# Mutating a minibinder against an annelid CS domain-containing protein

Target sequence, possibly one domain of the full protein: MANDRHLPSVQWAQRKDKLYLTINVEDCKDPTIKLEQNSLHFEGVGNKEALHYDITIEFYGDVDPEKSKHVVLPRHIQFVVYKKESGPFWPRLLKDKTKVHWLKTDFDKWRDEDDSDVDESKDFAFEDMMNNMGSYKGPEEDMADDERDSDDEG

Starting binder, 90 residues: SHGGLTAEEIIKMLIKDLEIVKKTADRRELIRLLRAYIRIIEINASKASGLEREQLEGLANYVRRNVDKLQRGKDPKRVIERMLDVLKNA

Predicted complex (target, then binder):
């Protein structure tokens, strides 16, 4: 069916070891989410089943799909995407330098690079919330048992 | 929304005011400016709903964290420059 495909609004913030992404699609039921080493593909129907959304986000650097998590919520989809290597902040989210209208700063989660390790309590609370909501949709289920000894103190 | 200012409109206003304060980079002047913006943002958030309200609330939290940095002794010029970089790319 030749339907218009819409770009969702996306917000982002980062840490040395991870990205926080929010895809703002309301009431998204059973979206297709494919996280690969250098990209995230999201496709779904939302906004009272009226709009078809389709976006591929190509990252500046590599990420770890098996460690990364997401949860589908009524107002948006929230992601914690772990960088493949912890290190200096990325200069931008996207591989391409071109500014795009669909991408915005997540001011609530935003930290400057010299602040990234000062207060991690909100980060842990957010990740605990995601785990407790049980909306795990990635390849990580078996990794959770293996990752208990591999603390990420980022 | 209900005819209040959007996050985008407030960001444009804040950028202009930060460029002015940057010339002197006075700590007390900057804190006063940012606290005024927190009030403006919160008033407009109360008039908004949905995603716009969430964006305004996040912006207020971001500005509040920068007031905290200034109160802890962070260099006002550096705080202004980082805020301008973030806001201009928002």
């Amino acid at each position: 069916m030749a339907n218009d495909r819409h770009l969702p609004s996306v917000q982002w913030a980062q840490r040395k070891d991870k990205l926080y992404l929010t895809i703002n699609v309301e009431d998204c039921k059973d979206p297709t989410i494919k996280l690969e080493q250098n990209s995230l593909h999201f496709e779904g129907v939302g906004n009272k089943e009226a709009l078809h959304y389709d976006i591929t986000i190509e990252f500046y650097g590599d990420v770890d799909p098996e460690k990364s998590k997401h949860v589908v919520l009524p107002r948006h989809i929230q992601f914690v995407v772990y960088k493949k290597e912890s290190g200096p902040f990325w200069p931008r989210l996207l591989k391409d330098k071109t500014k795009v209208h669909w991408l915005k700063t997540d001011f609530d989660k935003w930290r400057d690079e010299d602040d990234s390790d000062v207060d991690e309590s909100k980060d842990f609370a957010f990740e605990d919330m995601m785990n407790n909501m049980g909306s795990y949709k990635g390849p990580e289920e078996d990794m959770a048992d293996d990752e208990r000894d591999s603390d990420d103190e980022g | 929304s209900h005819g209040g200012l959007t996050a985008e409109e407030i960001i444009k206003m804040l950028i202009k005011d930060l460029e002015i304060v940057k010339k002197t980079a006075d700590r007390r002047e900057l804190i006063r400016l940012l606290r005024a913006y927190i009030r403006i943002i919160e008033i407009n958030a109360s008039k908004a709903s949905g995603l716009e309200r969430e964006q305004l609330e996040g912006l207020a939290n971001y500005v509040r964290r920068n007031v905290d940095k200034l109160q802890r002794g962070k260099d006002p010029k550096r705080v202004i420059e980082r805020m301008l970089d973030v806001l201009k790319n928002a």

The site on this CS domain-containing protein from Annelida was mostly loop. Target Phe107 and Trp110 offered aromatic surface, followed in sequence by the acidic Asp112, Asp114 and Asp115, with Lys99, Lys104 and Thr105 just upstream. The binder met this region mainly through helices 3 and 4, and helix 3 also reached target Asn24 and Arg75. All structures and binding outcomes here were computed, and none was measured.

## 1. p.Arg65Tyr

With p.Arg65Tyr, the design ranked about level with the parent (the best design so far, here the starting one) and was not kept. Binder Arg65, in helix 3, had hydrogen-bonded to the backbone of target Phe107, Asp108 and Trp110, close to the like-charged Arg111. Tyrosine bonded instead to Asp115 and the Asp112 backbone, while binder Arg72 took over Lys69's salt bridge to Asp115. The new contacts may have offset the lost ones.

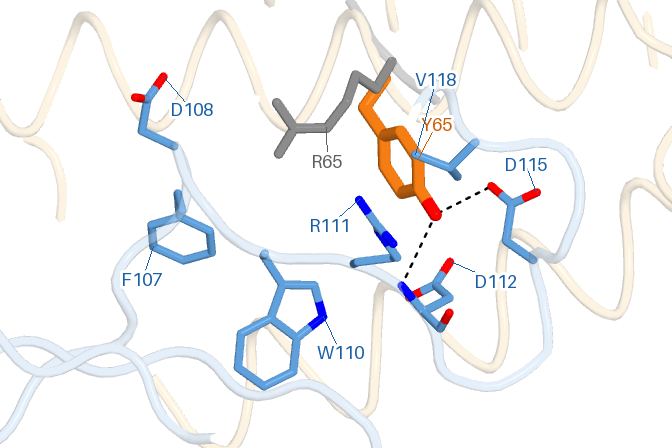
The p.Arg65Tyr site, with the old side chain gray, the new one orange, and target residues including Phe107, Asp112 and Asp115 blue. The close-ups each come from a single predicted structure, whose polar contacts are dashed; the description keeps to bonds found in a majority of the models.

## 2. p.Gly58Leu + p.Arg65Gln

The pair p.Gly58Leu + p.Arg65Gln ranked far worse. The binder could not be placed reliably, so there were no new contacts to interpret. Leucine may have crowded target Phe107 and Asp108, which Gly58 in helix 3 had only grazed, or glutamine may have failed to replace arginine's bonds.

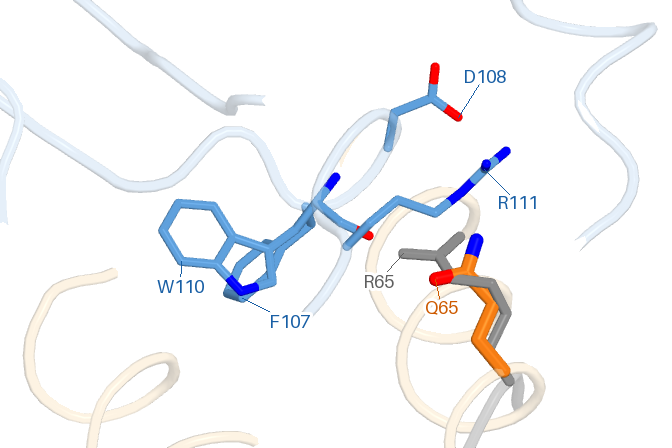
Mutation p.Arg65Gln beside target Phe107, Asp108, Trp110 and Arg111.

## 3. p.Glu54Met + p.Ala90Ile

Combining p.Glu54Met + p.Ala90Ile weakened the modelled interaction. In helix 3, methionine gave up Glu54's salt bridge to target Arg75 and found no lasting partner. At the binder's C-terminus, Ala90 had rested against target Phe107, whereas isoleucine only brushed Lys99, Leu103, Lys104 and Thr105. Either loss could have contributed.

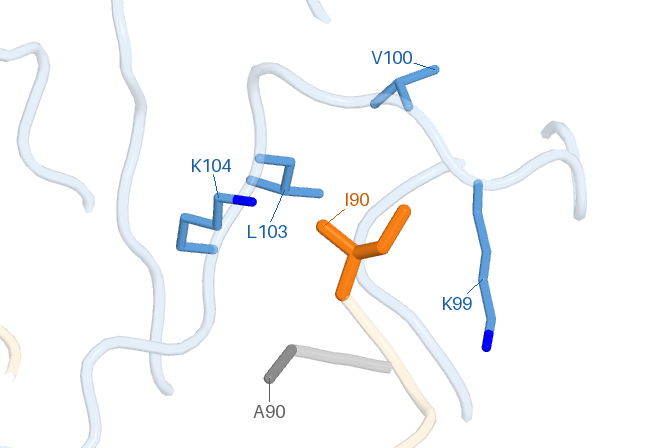
Mutation p.Ala90Ile near target Lys99, Leu103 and Lys104, with the old binder overlaid on the new pose.

## 4. p.Arg65Ala

On its own, p.Arg65Ala gave a predicted loss. A methyl group cannot reproduce arginine's hydrogen bonds to the target backbone, and unlike tyrosine, alanine made no consistent contact in exchange. Removing the positive charge near target Arg111 was apparently not enough compensation.

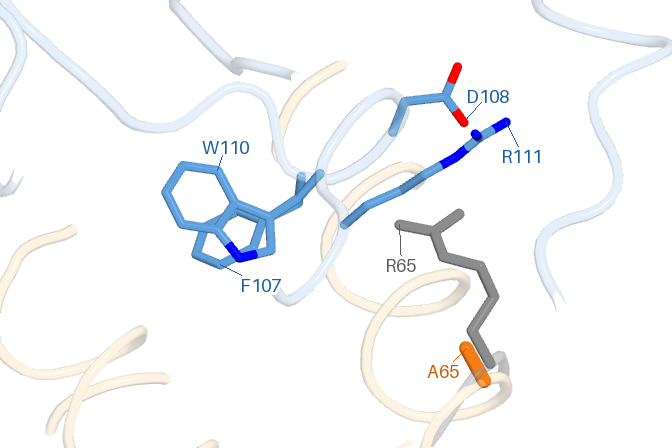
Target Phe107, Asp108, Trp110 and Arg111 around p.Arg65Ala.

## 5. p.Leu51Lys + p.Leu87Phe

The p.Leu51Lys + p.Leu87Phe design was inferior by the score. Lys51 in helix 3 kept leucine's contact with target Asn24 and added a hydrogen bond, and Phe87 in helix 4 still lay against target Phe107. Binder Ala90, however, shifted from Phe107 to Thr105. The larger ring may have disturbed the local fit, though neither mutation was tested alone.

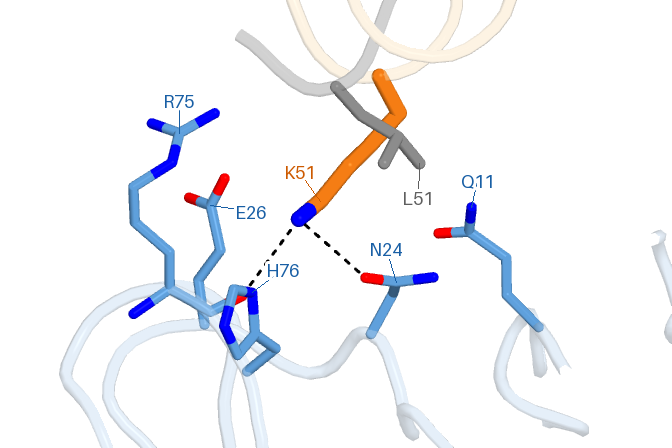
Mutation p.Leu51Lys with target Asn24, Glu26 and Arg75.

## 6. p.Arg82Asn

The mutation p.Arg82Asn ranked better and gave a new parent. Arg82 in helix 4 had formed a salt bridge with target Asp114. Asparagine hydrogen-bonded to that residue and also nestled against Asp112, although binder Lys88 lost its backbone bond to target Lys99. A compact amide may fit this acidic stretch better than a long cation, especially with binder Arg78 already pairing with Asp114.

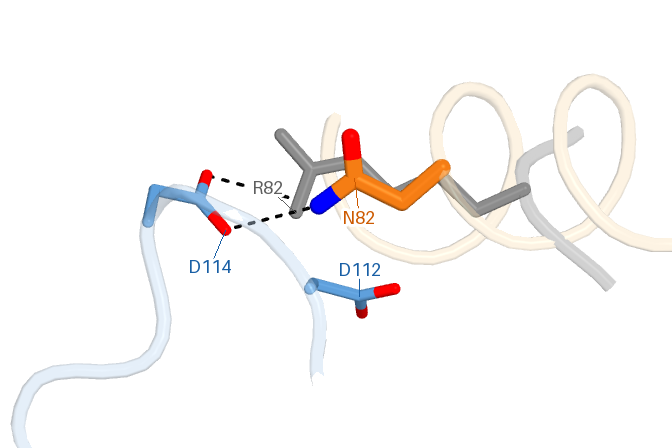
Mutation p.Arg82Asn beside target Asp112 and Asp114.

## 7. p.Leu59Phe

Introducing p.Leu59Phe left the ranking essentially unchanged, and the parent stayed. Both side chains reached from helix 3 to target Phe107, so an aromatic partner offered no evident advantage. A backbone hydrogen bond to target Lys99 moved from binder Ala90 to Lys88.

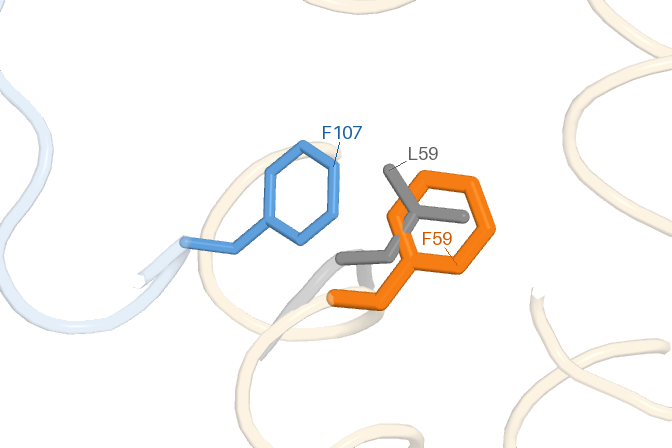
Target Phe107 next to p.Leu59Phe.

## 8. p.Val86Leu + p.Lys88Asp

The modelled interaction got stronger with p.Val86Leu + p.Lys88Asp, and both helix 4 mutations were carried forward. Like valine, Leu86 sat against target Phe107 and Trp110, where its extra carbon may have filled the space better. Asp88 made a backbone hydrogen bond to target Lys99, which Lys88 had scarcely reached, while binder Ala90 lost its packing against Phe107. This trial alone could not divide the credit.

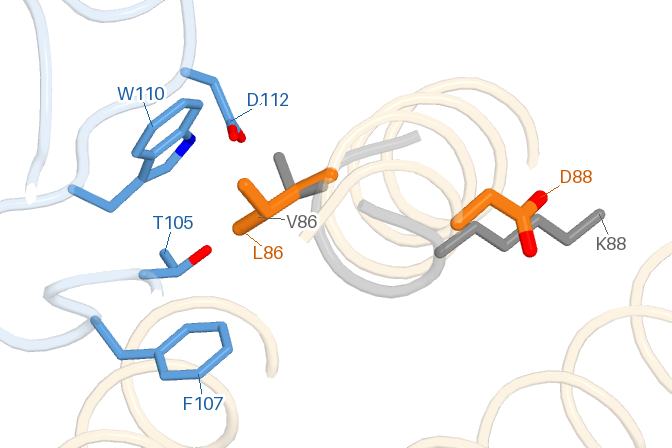
Mutations p.Val86Leu + p.Lys88Asp with target Thr105, Phe107, Trp110 and Asp112.

## 9. p.Gln55Asp

Next, p.Gln55Asp ranked worse. Gln55 in helix 3 had hydrogen-bonded to target Gln11 and the Thr105 backbone while lying against Lys104 and Phe107. Aspartate exchanged all that for a salt bridge to Lys104, probably too little to repay the lost packing. Elsewhere, binder Arg65 gained a bond to the target Asp108 backbone, and binder Asp88 lost its bond to Lys99.

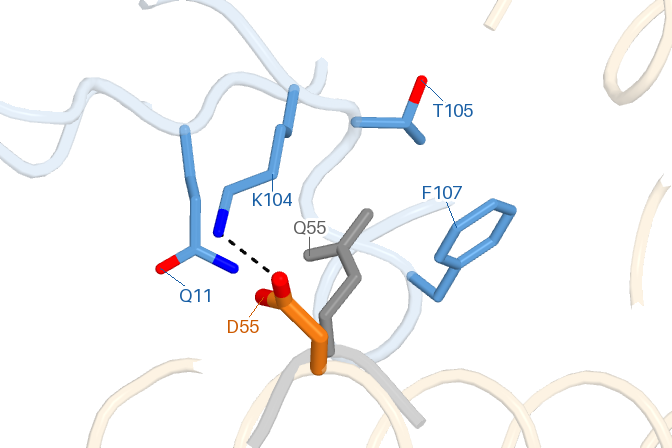
Mutation p.Gln55Asp among target Gln11, Lys104, Thr105 and Phe107.

## 10. p.Gln55Tyr + p.Ala90Gln

Together, p.Gln55Tyr + p.Ala90Gln produced a predicted gain and became the parent. Tyr55 dropped glutamine's hydrogen bonds but kept the packing against target Lys104 and Phe107, a role suited to a broad ring. Where Ala90 had made only glancing contact, Gln90 leaned on Phe107, bonded to the side chain and backbone of target Thr105, and made a backbone bond to Lys99. Binder Arg65 also regained its bond to the Asp108 backbone. Either mutation, or both, could have been responsible.

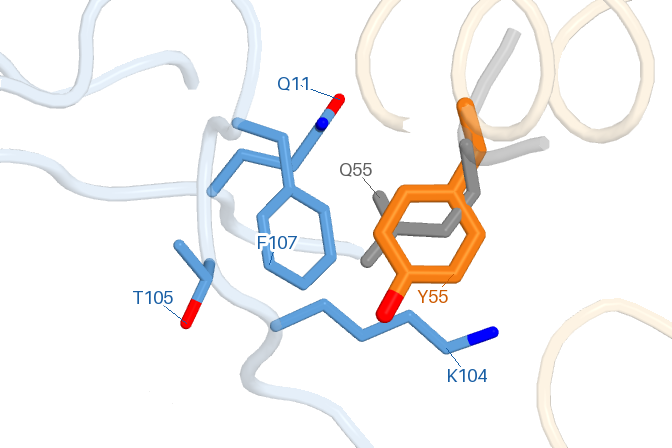
Target Gln11, Lys104, Thr105 and Phe107 around p.Gln55Tyr.

## 11. p.Arg78Lys

The swap p.Arg78Lys made no clear difference to the ranking and was not adopted. Arg78 in helix 4 had salt-bridged to target Asp114, which the shorter lysine hardly reached. That bridge seemed dispensable, perhaps because binder Asn82 also engaged Asp114.

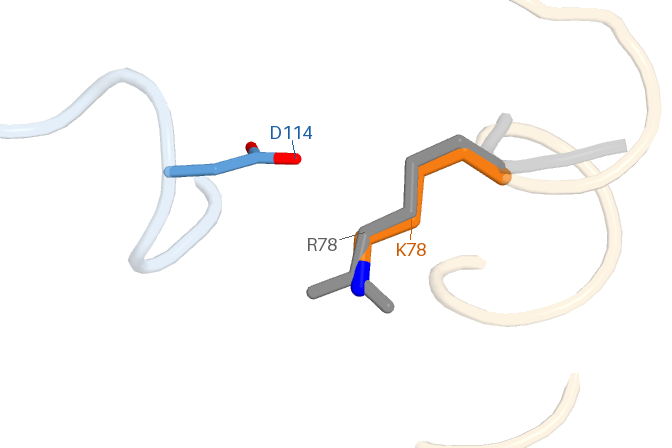
Mutation p.Arg78Lys near target Asp114.

## 12. p.Leu86Asp

With p.Leu86Asp, the modelled interaction became much weaker. Leucine had covered target Thr105, Phe107 and Trp110. Aspartate kept only Trp110, adding a hydrogen bond to it, and put a negative charge near target Asp112. Binder Gln90 also came away from Phe107. Repulsion and lost nonpolar contact probably outweighed the new packing of binder Tyr62 on Trp110 and a salt bridge from binder Asp88 to Lys99.

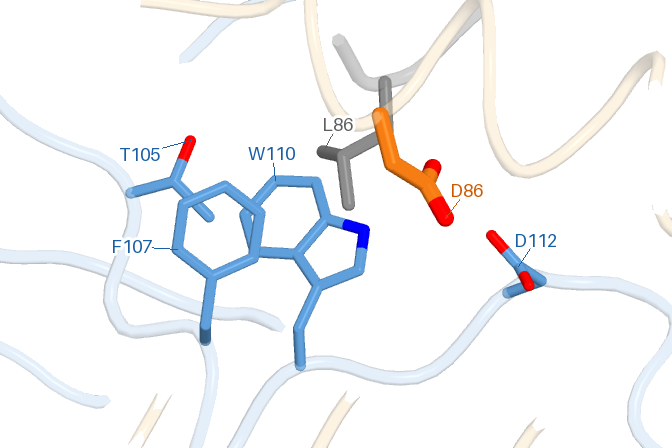
Mutation p.Leu86Asp with target Thr105, Phe107, Trp110 and Asp112.

## 13. p.Leu87Ala + p.Asp88Glu

The combination p.Leu87Ala + p.Asp88Glu brought a predicted loss. Binder Glu88 preserved both the charge and the backbone bond to target Lys99, but Ala87 lost leucine's hold on target Phe107. The truncation was the likelier cause, although it was not isolated.

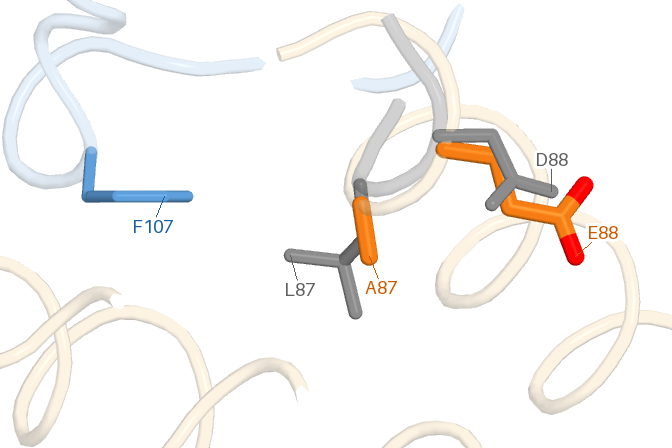
Mutations p.Leu87Ala + p.Asp88Glu with target Phe107.

## 14. p.Asp88Lys

The reversion p.Asp88Lys roughly tied with the parent, so Asp88 stayed. The bond to target Lys99 survived the charge reversal, as a backbone contact can. This suggested that Leu86 had supplied the predicted gain in trial 8, though the surrounding sequence had since changed.

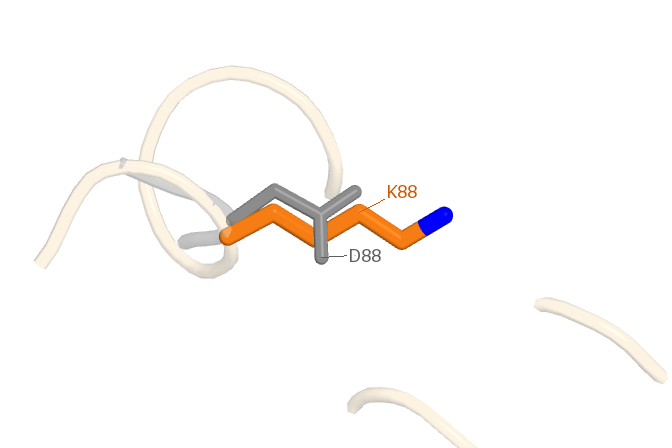
Mutation p.Asp88Lys, with no target residue near enough to draw.

## 15. p.Asn66Lys

For p.Asn66Lys the prediction was neutral, and the parent was retained. Asn66 in helix 3 had only skimmed target Asp112. Lysine formed a salt bridge there, but binder Lys69 lost its own, so one lysine appeared simply to replace the other.

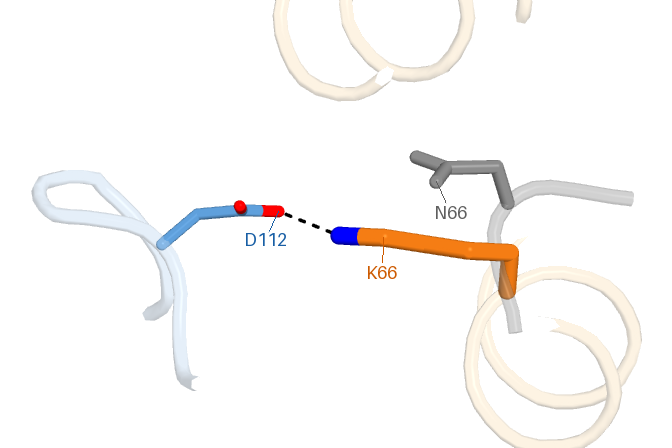
Target Asp112 beside p.Asn66Lys.

## 16. p.Glu54Arg + p.Leu86Arg

The p.Glu54Arg + p.Leu86Arg design ranked about the same and was not carried forward. Binder Arg54 lay against target Arg75, turning a salt bridge into a like-charge contact. Binder Arg86 lost leucine's contact with Phe107 but still covered Thr105 and Trp110, and it hydrogen-bonded to Thr105 as binder Gln90 lost a bond there. Binder Tyr62 gained contact with Trp110.

Unlike aspartate, arginine has a long aliphatic stem that may partly stand in for leucine. The contacts did not clearly explain why the charge reversal at position 54 was tolerated.

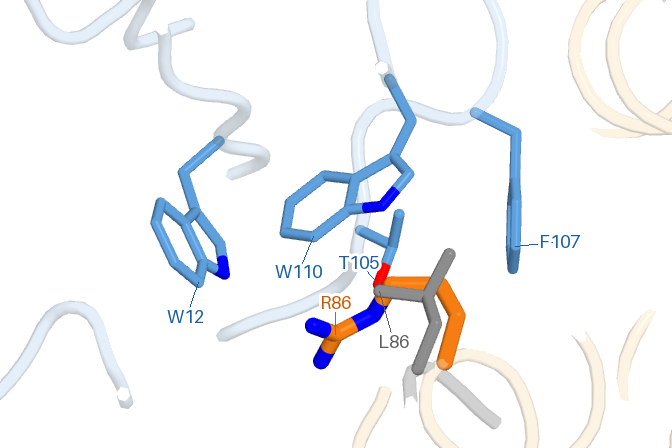
Mutation p.Leu86Arg among target Trp12, Thr105, Phe107 and Trp110.

## 17. p.Gly58Ser + p.Asn82Arg

Pairing p.Gly58Ser + p.Asn82Arg proved inferior by the score. Binder Ser58 pressed against target Asp108, while Arg82 kept the Asp112 contact and replaced asparagine's hydrogen bond to Asp114 with a salt bridge. Elsewhere, binder Arg65 lost its Asp108 backbone bond and its packing against Arg111, and binder Gln90 left Phe107. Arginine had already ranked below asparagine in trial 6, but serine may also have nudged the target loop.

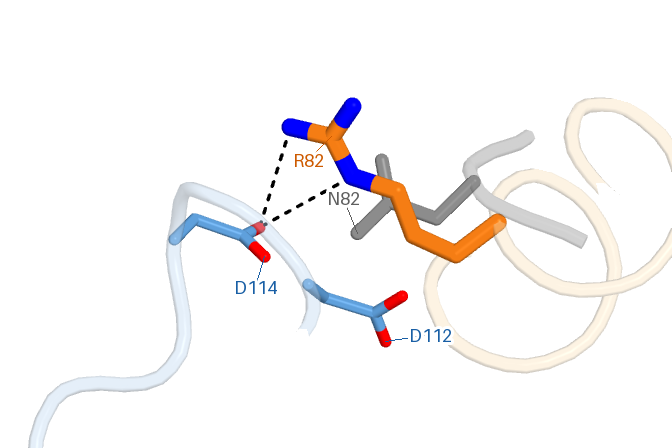
Mutation p.Asn82Arg with target Asp112 and Asp114.

## The best design and what the target wants

The best design came from trial 10 and ranked far better than the start, with a confidently predicted interface. It carried p.Gln55Tyr + p.Arg82Asn + p.Val86Leu + p.Lys88Asp + p.Ala90Gln.

Final sequence: SHGGLTAEEIIKMLIKDLEIVKKTADRRELIRLLRAYIRIIEINASKASGLEREYLEGLANYVRRNVDKLQRGKDPKRVIENMLDLLDNQ

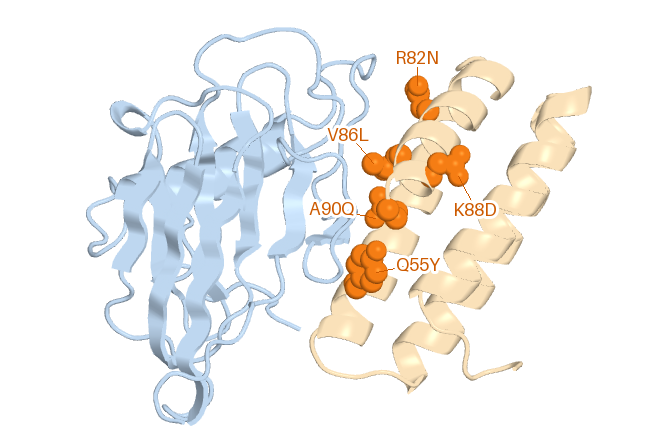
The final complex, with the target pale blue, the binder pale orange and side chains that differ from the start as orange spheres.

The predictions favored surrounding target Phe107 with largely nonpolar surface, supplied by binder Ile11, Tyr55, Leu59, Tyr62, Leu86 and Leu87. Leucine suited positions 59, 86 and 87, and Tyr55 did well alongside Gln90, which also bonded to target Thr105. Along the polar part of the loop, they favored a long hydrogen-bonding side chain at binder position 65, arginine or tyrosine, and asparagine over arginine at 82. The charge at 88 and individual salt bridges from 66 or 78 mattered little.

By the same predictions, the choices to avoid were aspartate at 86 above all, aspartate at 55 and alanine at 65. Replacing Gly58 or Leu87 also looked risky, although that evidence came only from paired mutations.